Q: The target is a DUF3828 domain-containing protein: MKKILFVLLGLFISACAYAESPQLQFIKGMYDSNISKLKADETKDNKSDYRTIKDHYSFFSKYLDDNIKRLYSIYTKEKSLDETPLGLRRDCNYFYYLFIWMGLYLDPSAKLTFSEPSENMVQVTVGATKKTDVEGTVTYLVRCQKDGDCKIADIYKWGNFFTQHLAFKCGLL

The starting nanobody, numbered sequentially along its chain, is: QVQLQESGGGLVQAGGSLRLSCAASGNTYSLNIMGWYRQAPGKEREFVAAIFWNGVTNYADSVKGRFTISRDNAKNTVYLQMNSLKPEDTAVYYCASAFGKYWGQGTQVTVSS

Predicted complex (target, then binder):
């Protein structure tokens, strides 16, 4: 009797752990949406929808939480950051790189590998293609409400969390 | 929507201590960063301290070594331990989140000489 109850409880736990997390579903959905957009753009012979950082933000902002959106509004108000095509402080012009990491120029033929290295973290690895030799890995901090509404709260790439880098090294506090 | 509620302000003698608290409620899944700002009469609001979800902190130079920010993620609460208080620390202290998207009503800290 105790062994049967323990097995049933173990099965319930395993079934819950076996279900794909809302965080993983959310990130896969973002990449699927981006790939669909990139394929549609190929018929136009190119890239025209992503010419400015504002255009990149327009596509990706729906996936971003209030932290990153607030940082974007601060970033766009600081005119000195736009004195060159990518701003004066290249180590602080991270919004352009953020959208690249999110797959702005993703080759639709690239193999995507998704994993969850820890709670609320989704890691995406982009395989090489004929067009790109560089395999890339990016890790998303994803937070979901009880109703399944999820947002990206931070992004880890190049040894840094995006929001912490902007806050502490770029004076965006 | 996030609501922030400060407590723990008051009147204290120079060299004394206070501990501020900020309780967050609502959509607390948006609370990646929490922090404290302060505003003295006739001055601009200034940064005091911030803490991220993973415990990484930053302090204004004027408070380093005297103030300590901490966070209880289970309670969605951030604390500011203020030691060695000076008259120039007198201000309304505001809790903030999401890089200043969400603000509390503020709590008065008065340091008498």

All structures and binding effects here are computed predictions, not measurements.

The first step puts isoleucine in place of the binder's Asn54, a CDR2 residue that hydrogen-bonds to the target's Gln164. What happens?

A: The edit is predicted to be advantageous and enters the working design. Ile54 trades the hydrogen bond for contact with the target's Leu141, which plausibly prefers a nonpolar neighbor. CDR1 contacts also shift, so the benefit may not be purely local.

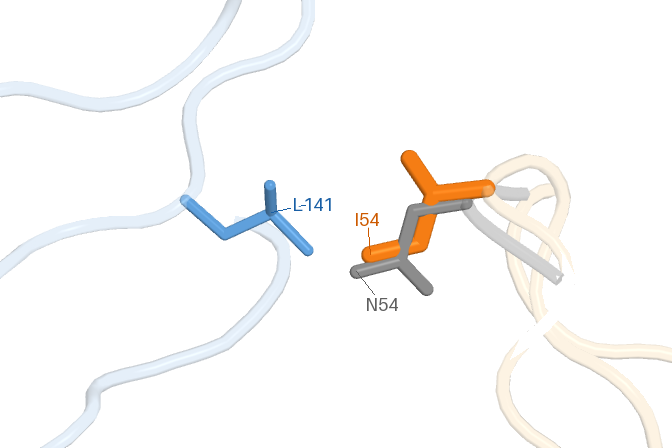
Isoleucine (orange) in place of Asn54 (gray, overlaid on the new pose), beside the target's Leu141 (blue). Dashes in these pictures mark polar contacts in a single prediction; the description keeps to bonds found in a majority of the models.

Q: In CDR3, Ala98 rests against the target's Asp66 and Asn67. What about glutamate in place of Ala98?

A: Computed binding drops sharply, and alanine stays. No reliable pose emerges, but a longer, negative side chain could both crowd this spot and repel Asp66.

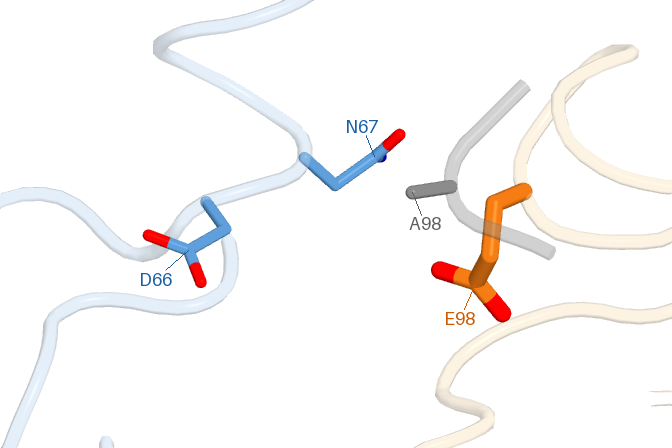
Glutamate in place of Ala98, with the target's Asp66 and Asn67.

Q: Next comes arginine in place of both Asn32 and Trp53. In CDR1, Asn32 hydrogen-bonds to the target's Asp65 and Arg143 and touches Ala153; in CDR2, Trp53 lies against the target's Asn120, Leu141, Arg143 and Ala153. How does the pair fare?

A: It is expected to hurt badly and is dropped. The binder's placement becomes uncertain. Two positive charges near the target's Arg143 may be unfavorable, though neither edit can be blamed individually.

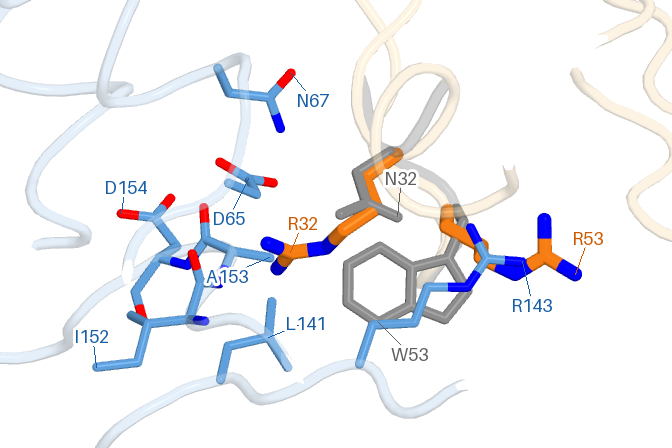
Arginine in place of Asn32 and Trp53, overlaid on the earlier pose, with target residues including Asp65, Leu141 and Arg143.

Q: What about aspartate in place of Tyr29 with leucine in place of Phe99? Tyr29, in CDR1, touches the target's Asp65, Gln145 and Asp149 through Lys151, with several hydrogen bonds. Phe99, in CDR3, meets the target's Asn67, Leu71, Thr163, Ala167, Phe168 and Leu173, and its backbone bonds to Arg70.

A: This variant underperforms heavily in silico and is set aside. Asp29 forms a salt bridge with the target's Arg143 and a hydrogen bond to Gln145, but loses the tyrosine's other contacts. Leu99 no longer reaches Ala167, Phe168 or Leu173. Losing either ring could be responsible.

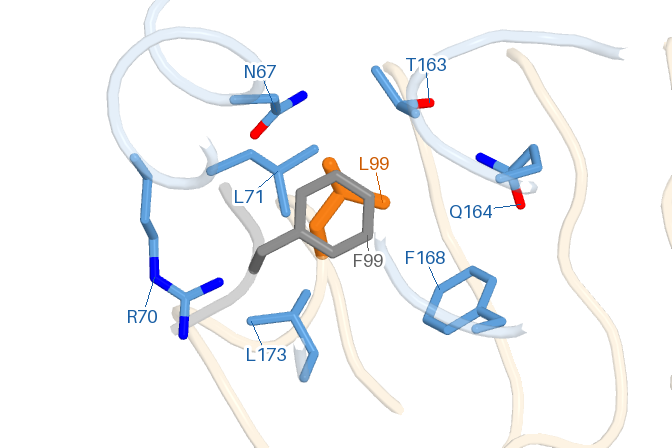
Leucine in place of Phe99, with target residues including Asn67, Leu71, Thr163 and Phe168.

Q: Back beside the target's Asp66 and Asn67, what does lysine in place of Ala98 do?

A: It is predicted to destabilize the complex severely, so alanine remains. Again there is no trustworthy pose. Since both charges fare poorly, size or the cost of burying a charge seems a better explanation than repulsion alone.

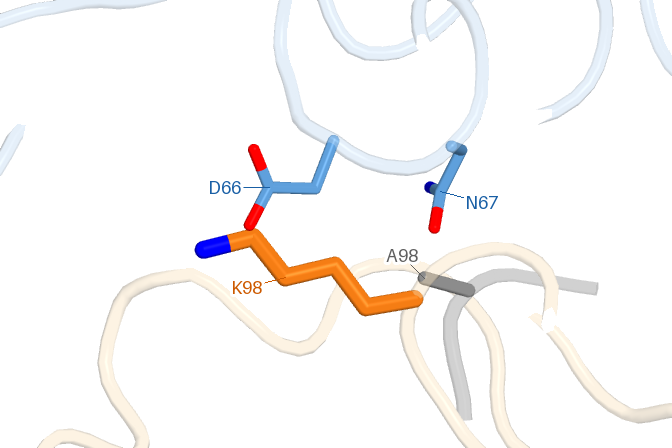
Lysine in place of Ala98, overlaid on the earlier pose, with the target's Asp66 and Asn67.

Q: In CDR3, Gly100 only grazes the target's Arg70, while Lys101 touches Arg70 and forms a salt bridge with Asp66. Suppose threonine goes in place of Gly100 and leucine in place of Lys101?

A: The pair is predicted to be very damaging and is not kept. No dependable pose results. Leucine cannot form the salt bridge, and branched threonine may strain the loop, but their effects cannot be separated.

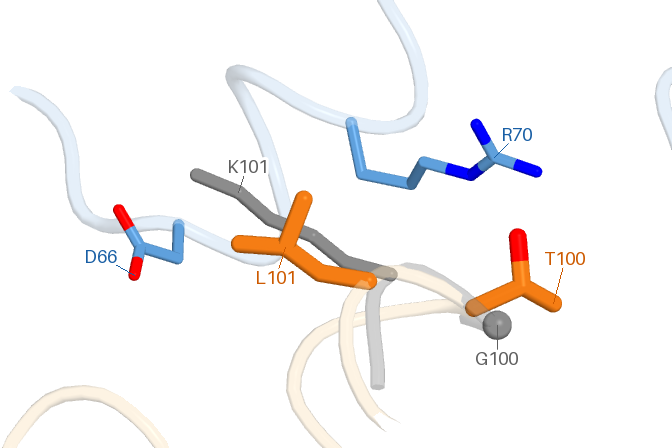
Threonine in place of Gly100 and leucine in place of Lys101, overlaid on the earlier pose, with the target's Asp66 and Arg70.

Q: Trp53 still contacts the target's Asn120, Leu141, Arg143 and Ala153. How does tyrosine in place of Trp53 do?

A: Computed binding goes up, and Tyr53 joins Ile54 in the working design. It still lies against Leu141 and Arg143 and now hydrogen-bonds to Asn120. A ring bearing a hydroxyl appears to suit this partly nonpolar, partly polar patch.

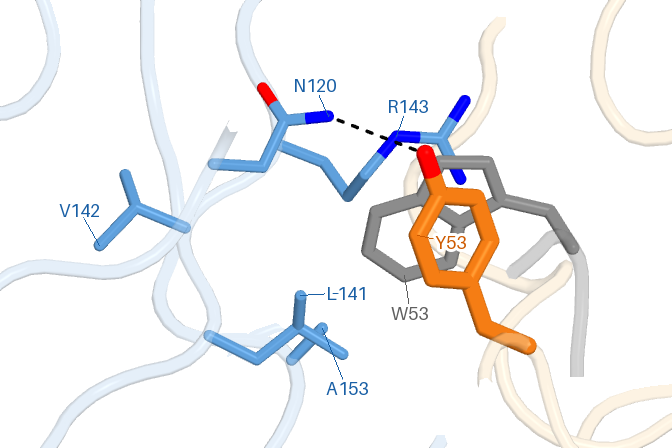
Tyrosine in place of Trp53, with target residues including Asn120, Leu141 and Arg143.

Q: Ser30, in CDR1, makes only slight contact with the target's Asp66 and Asn67. What follows from histidine in place of Ser30?

A: A large fall in computed binding, so serine stays. His30 leans on Asp66, but the binder's Tyr29 loses its backbone bond to that residue, and its Thr28 loses a bond to the target's Gln145. The bulkier ring may displace the loop.

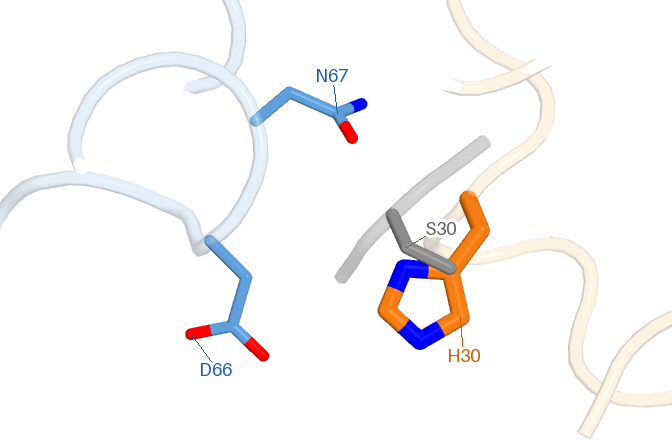
Histidine in place of Ser30, with the target's Asp66 and Asn67.

Q: And leucine in place of Tyr29, alone? The tyrosine now lies along the target's Gln145 and Asp149 through Lys151, hydrogen-bonding to Asp149 and, backbone to backbone, to Asp66.

A: This edit is expected to hurt greatly and is discarded. Leu29 touches the target's Arg143 through Gln145, Asp149 and Lys151, but makes none of those hydrogen bonds. Nonpolar bulk alone apparently cannot replace tyrosine's ring and hydroxyl.

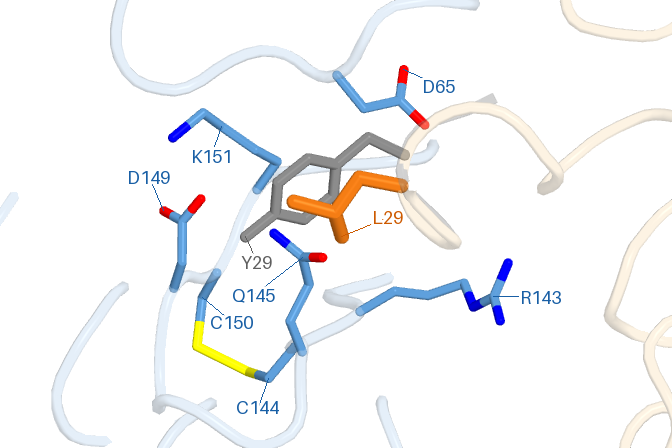
Leucine in place of Tyr29, with target residues including Arg143, Gln145, Asp149 and Lys151.

Q: What about serine in place of Ala98, which still touches the target's Asp66 and Asn67?

A: It underperforms in silico, though less drastically than the charged residues, and is left out. Ser98 touches only Asn67, and several CDR1 hydrogen bonds rearrange. Its hydroxyl finds no target partner, perhaps making it a poorer fit than a plain methyl group.

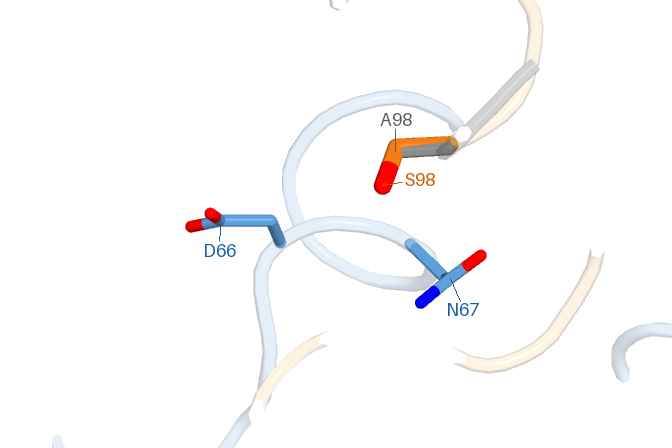
Serine in place of Ala98, with the target's Asp66 and Asn67.

Q: Leu31, in CDR1, just brushes the target's Asn67, and Gly100 now has no consistent target contact. What happens with threonine in place of Leu31 and arginine in place of Gly100?

A: Together they are predicted to stabilize the complex, and both enter the working design. Thr31 hydrogen-bonds to the target's Arg143 through backbone and side chain, while Arg100 reaches the target's Leu173. Either may supply the gain. The binder's Lys101 loses its salt bridge to Asp66, so that link seems dispensable here.

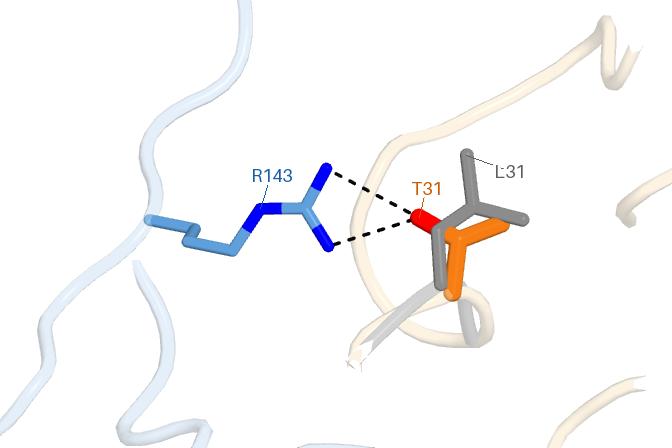
Threonine in place of Leu31, with the target's Arg143.

Q: Asn32 now sits against the target's Asn67 and Ala153, hydrogen-bonding to Thr163 and the Ala153 backbone. What about proline in place of Asn32?

A: The predicted damage is severe, and asparagine is retained. The pose cannot be assigned with confidence. Proline lacks the side-chain amide and restricts the backbone, either of which could unsettle CDR1.

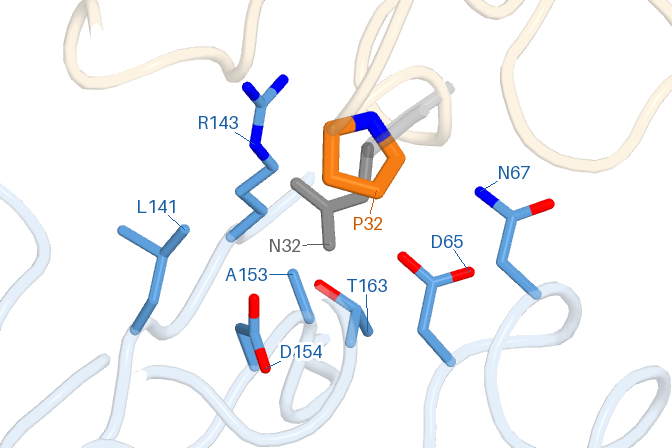
Proline in place of Asn32, with target residues including Asn67, Ala153 and Thr163.

Q: Thr28, in CDR1, bonds through its backbone to the target's Arg143. How does aspartate in place of Thr28 fare?

A: Computed binding goes down steeply, so threonine stays. Asp28 keeps the backbone bond but gains no salt bridge. Elsewhere, the binder's Tyr102 loses its hydrogen bond to the target's Asp66. These contacts do not readily explain so large a loss.

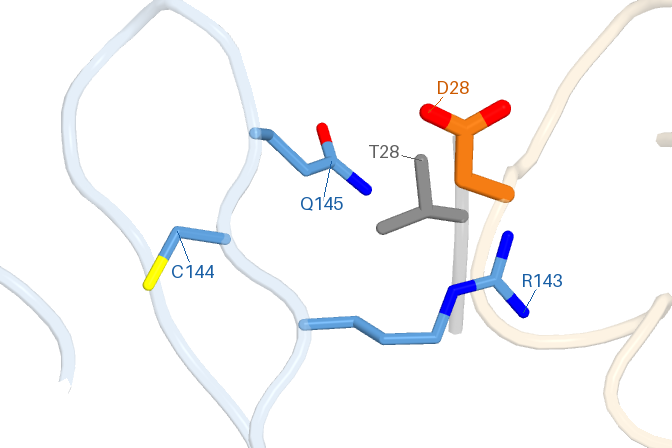
Aspartate in place of Thr28, with the target's Arg143, Cys144 and Gln145.

Q: Ala98 now touches only the target's Asn67. What does leucine in place of Ala98 bring?

A: It is expected to hurt and is not adopted. Leu98 contacts the target's Asp66, Asn67 and Arg70, adding a backbone bond to Arg70. However, the binder's Thr31, Asn32 and Ile33 each lose a hydrogen bond. The extra bulk may win local contact at CDR1's expense.

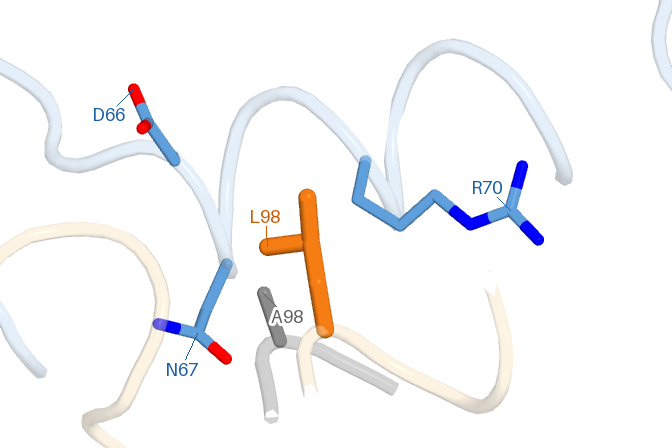
Leucine in place of Ala98, with the target's Asp66, Asn67 and Arg70.

Q: In CDR2, Phe52 lies on the target's helical Thr163, Gln164, Ala167 and Phe168. What about tyrosine in place of Phe52?

A: The variant underperforms in silico, and phenylalanine remains. Tyr52 hydrogen-bonds to Thr163 and Gln164 but loses contact with Ala167, while the binder's Asn32 loses its bond to Thr163. The hydroxyl may compete for an existing partner.

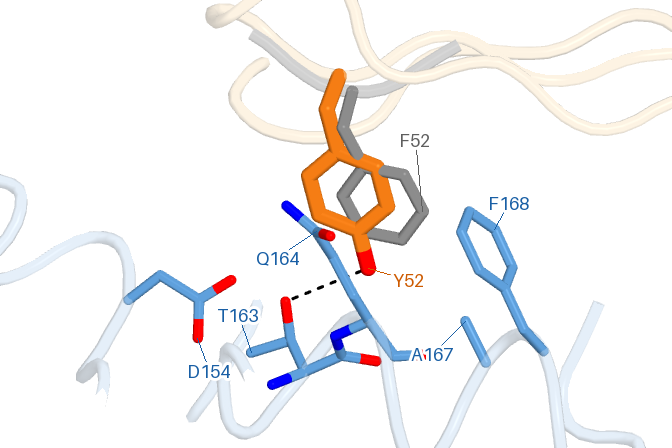
Tyrosine in place of Phe52, with target residues including Thr163, Gln164, Ala167 and Phe168.

Q: Which design is best overall?

A: The one carrying Thr31, Tyr53, Ile54 and Arg100. It far outperforms the start in silico, with a confidently modelled interface: QVQLQESGGGLVQAGGSLRLSCAASGNTYSTNIMGWYRQAPGKEREFVAAIFYIGVTNYADSVKGRFTISRDNAKNTVYLQMNSLKPEDTAVYYCASAFRKYWGQGTQVTVSS

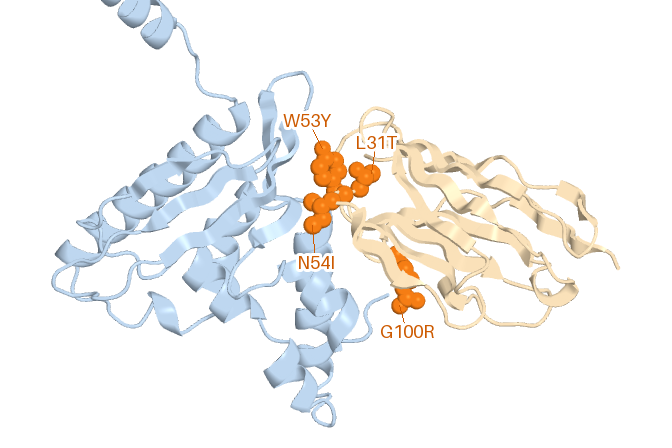
The final complex, with the target pale blue, the binder pale orange and the changed side chains as orange spheres.

Q: What does this target want from a binder?

A: The predictions favor a hydrogen-bonding CDR1, with Tyr29 along the target's Asp149 through Lys151 and Asn32 bridging the target's Ala153 and Thr163. They favor phenylalanine at binder positions 52 and 99, against the target's helical face around Thr163 and Ala167, although position 99 changes only within a pair. In CDR2, Tyr53 offers a ring to the target's Leu141 and a hydroxyl to Asn120, while nonpolar Ile54 ends up against the target's Phe161. The binder's Thr31 and Arg100, reaching the target's Arg143 and Leu173, are favored as a pair.

Beside the target's Asp66 and Asn67, the predictions favor small binder residues: serine at 30 and alanine at 98. They disfavor charge, bulk or a hydroxyl at 98, aspartate at 28, loss of the tyrosine at 29, proline at 32 and a hydroxyl at 52. New contacts are not expected to help reliably when they come at the cost of CDR1's hydrogen bonds.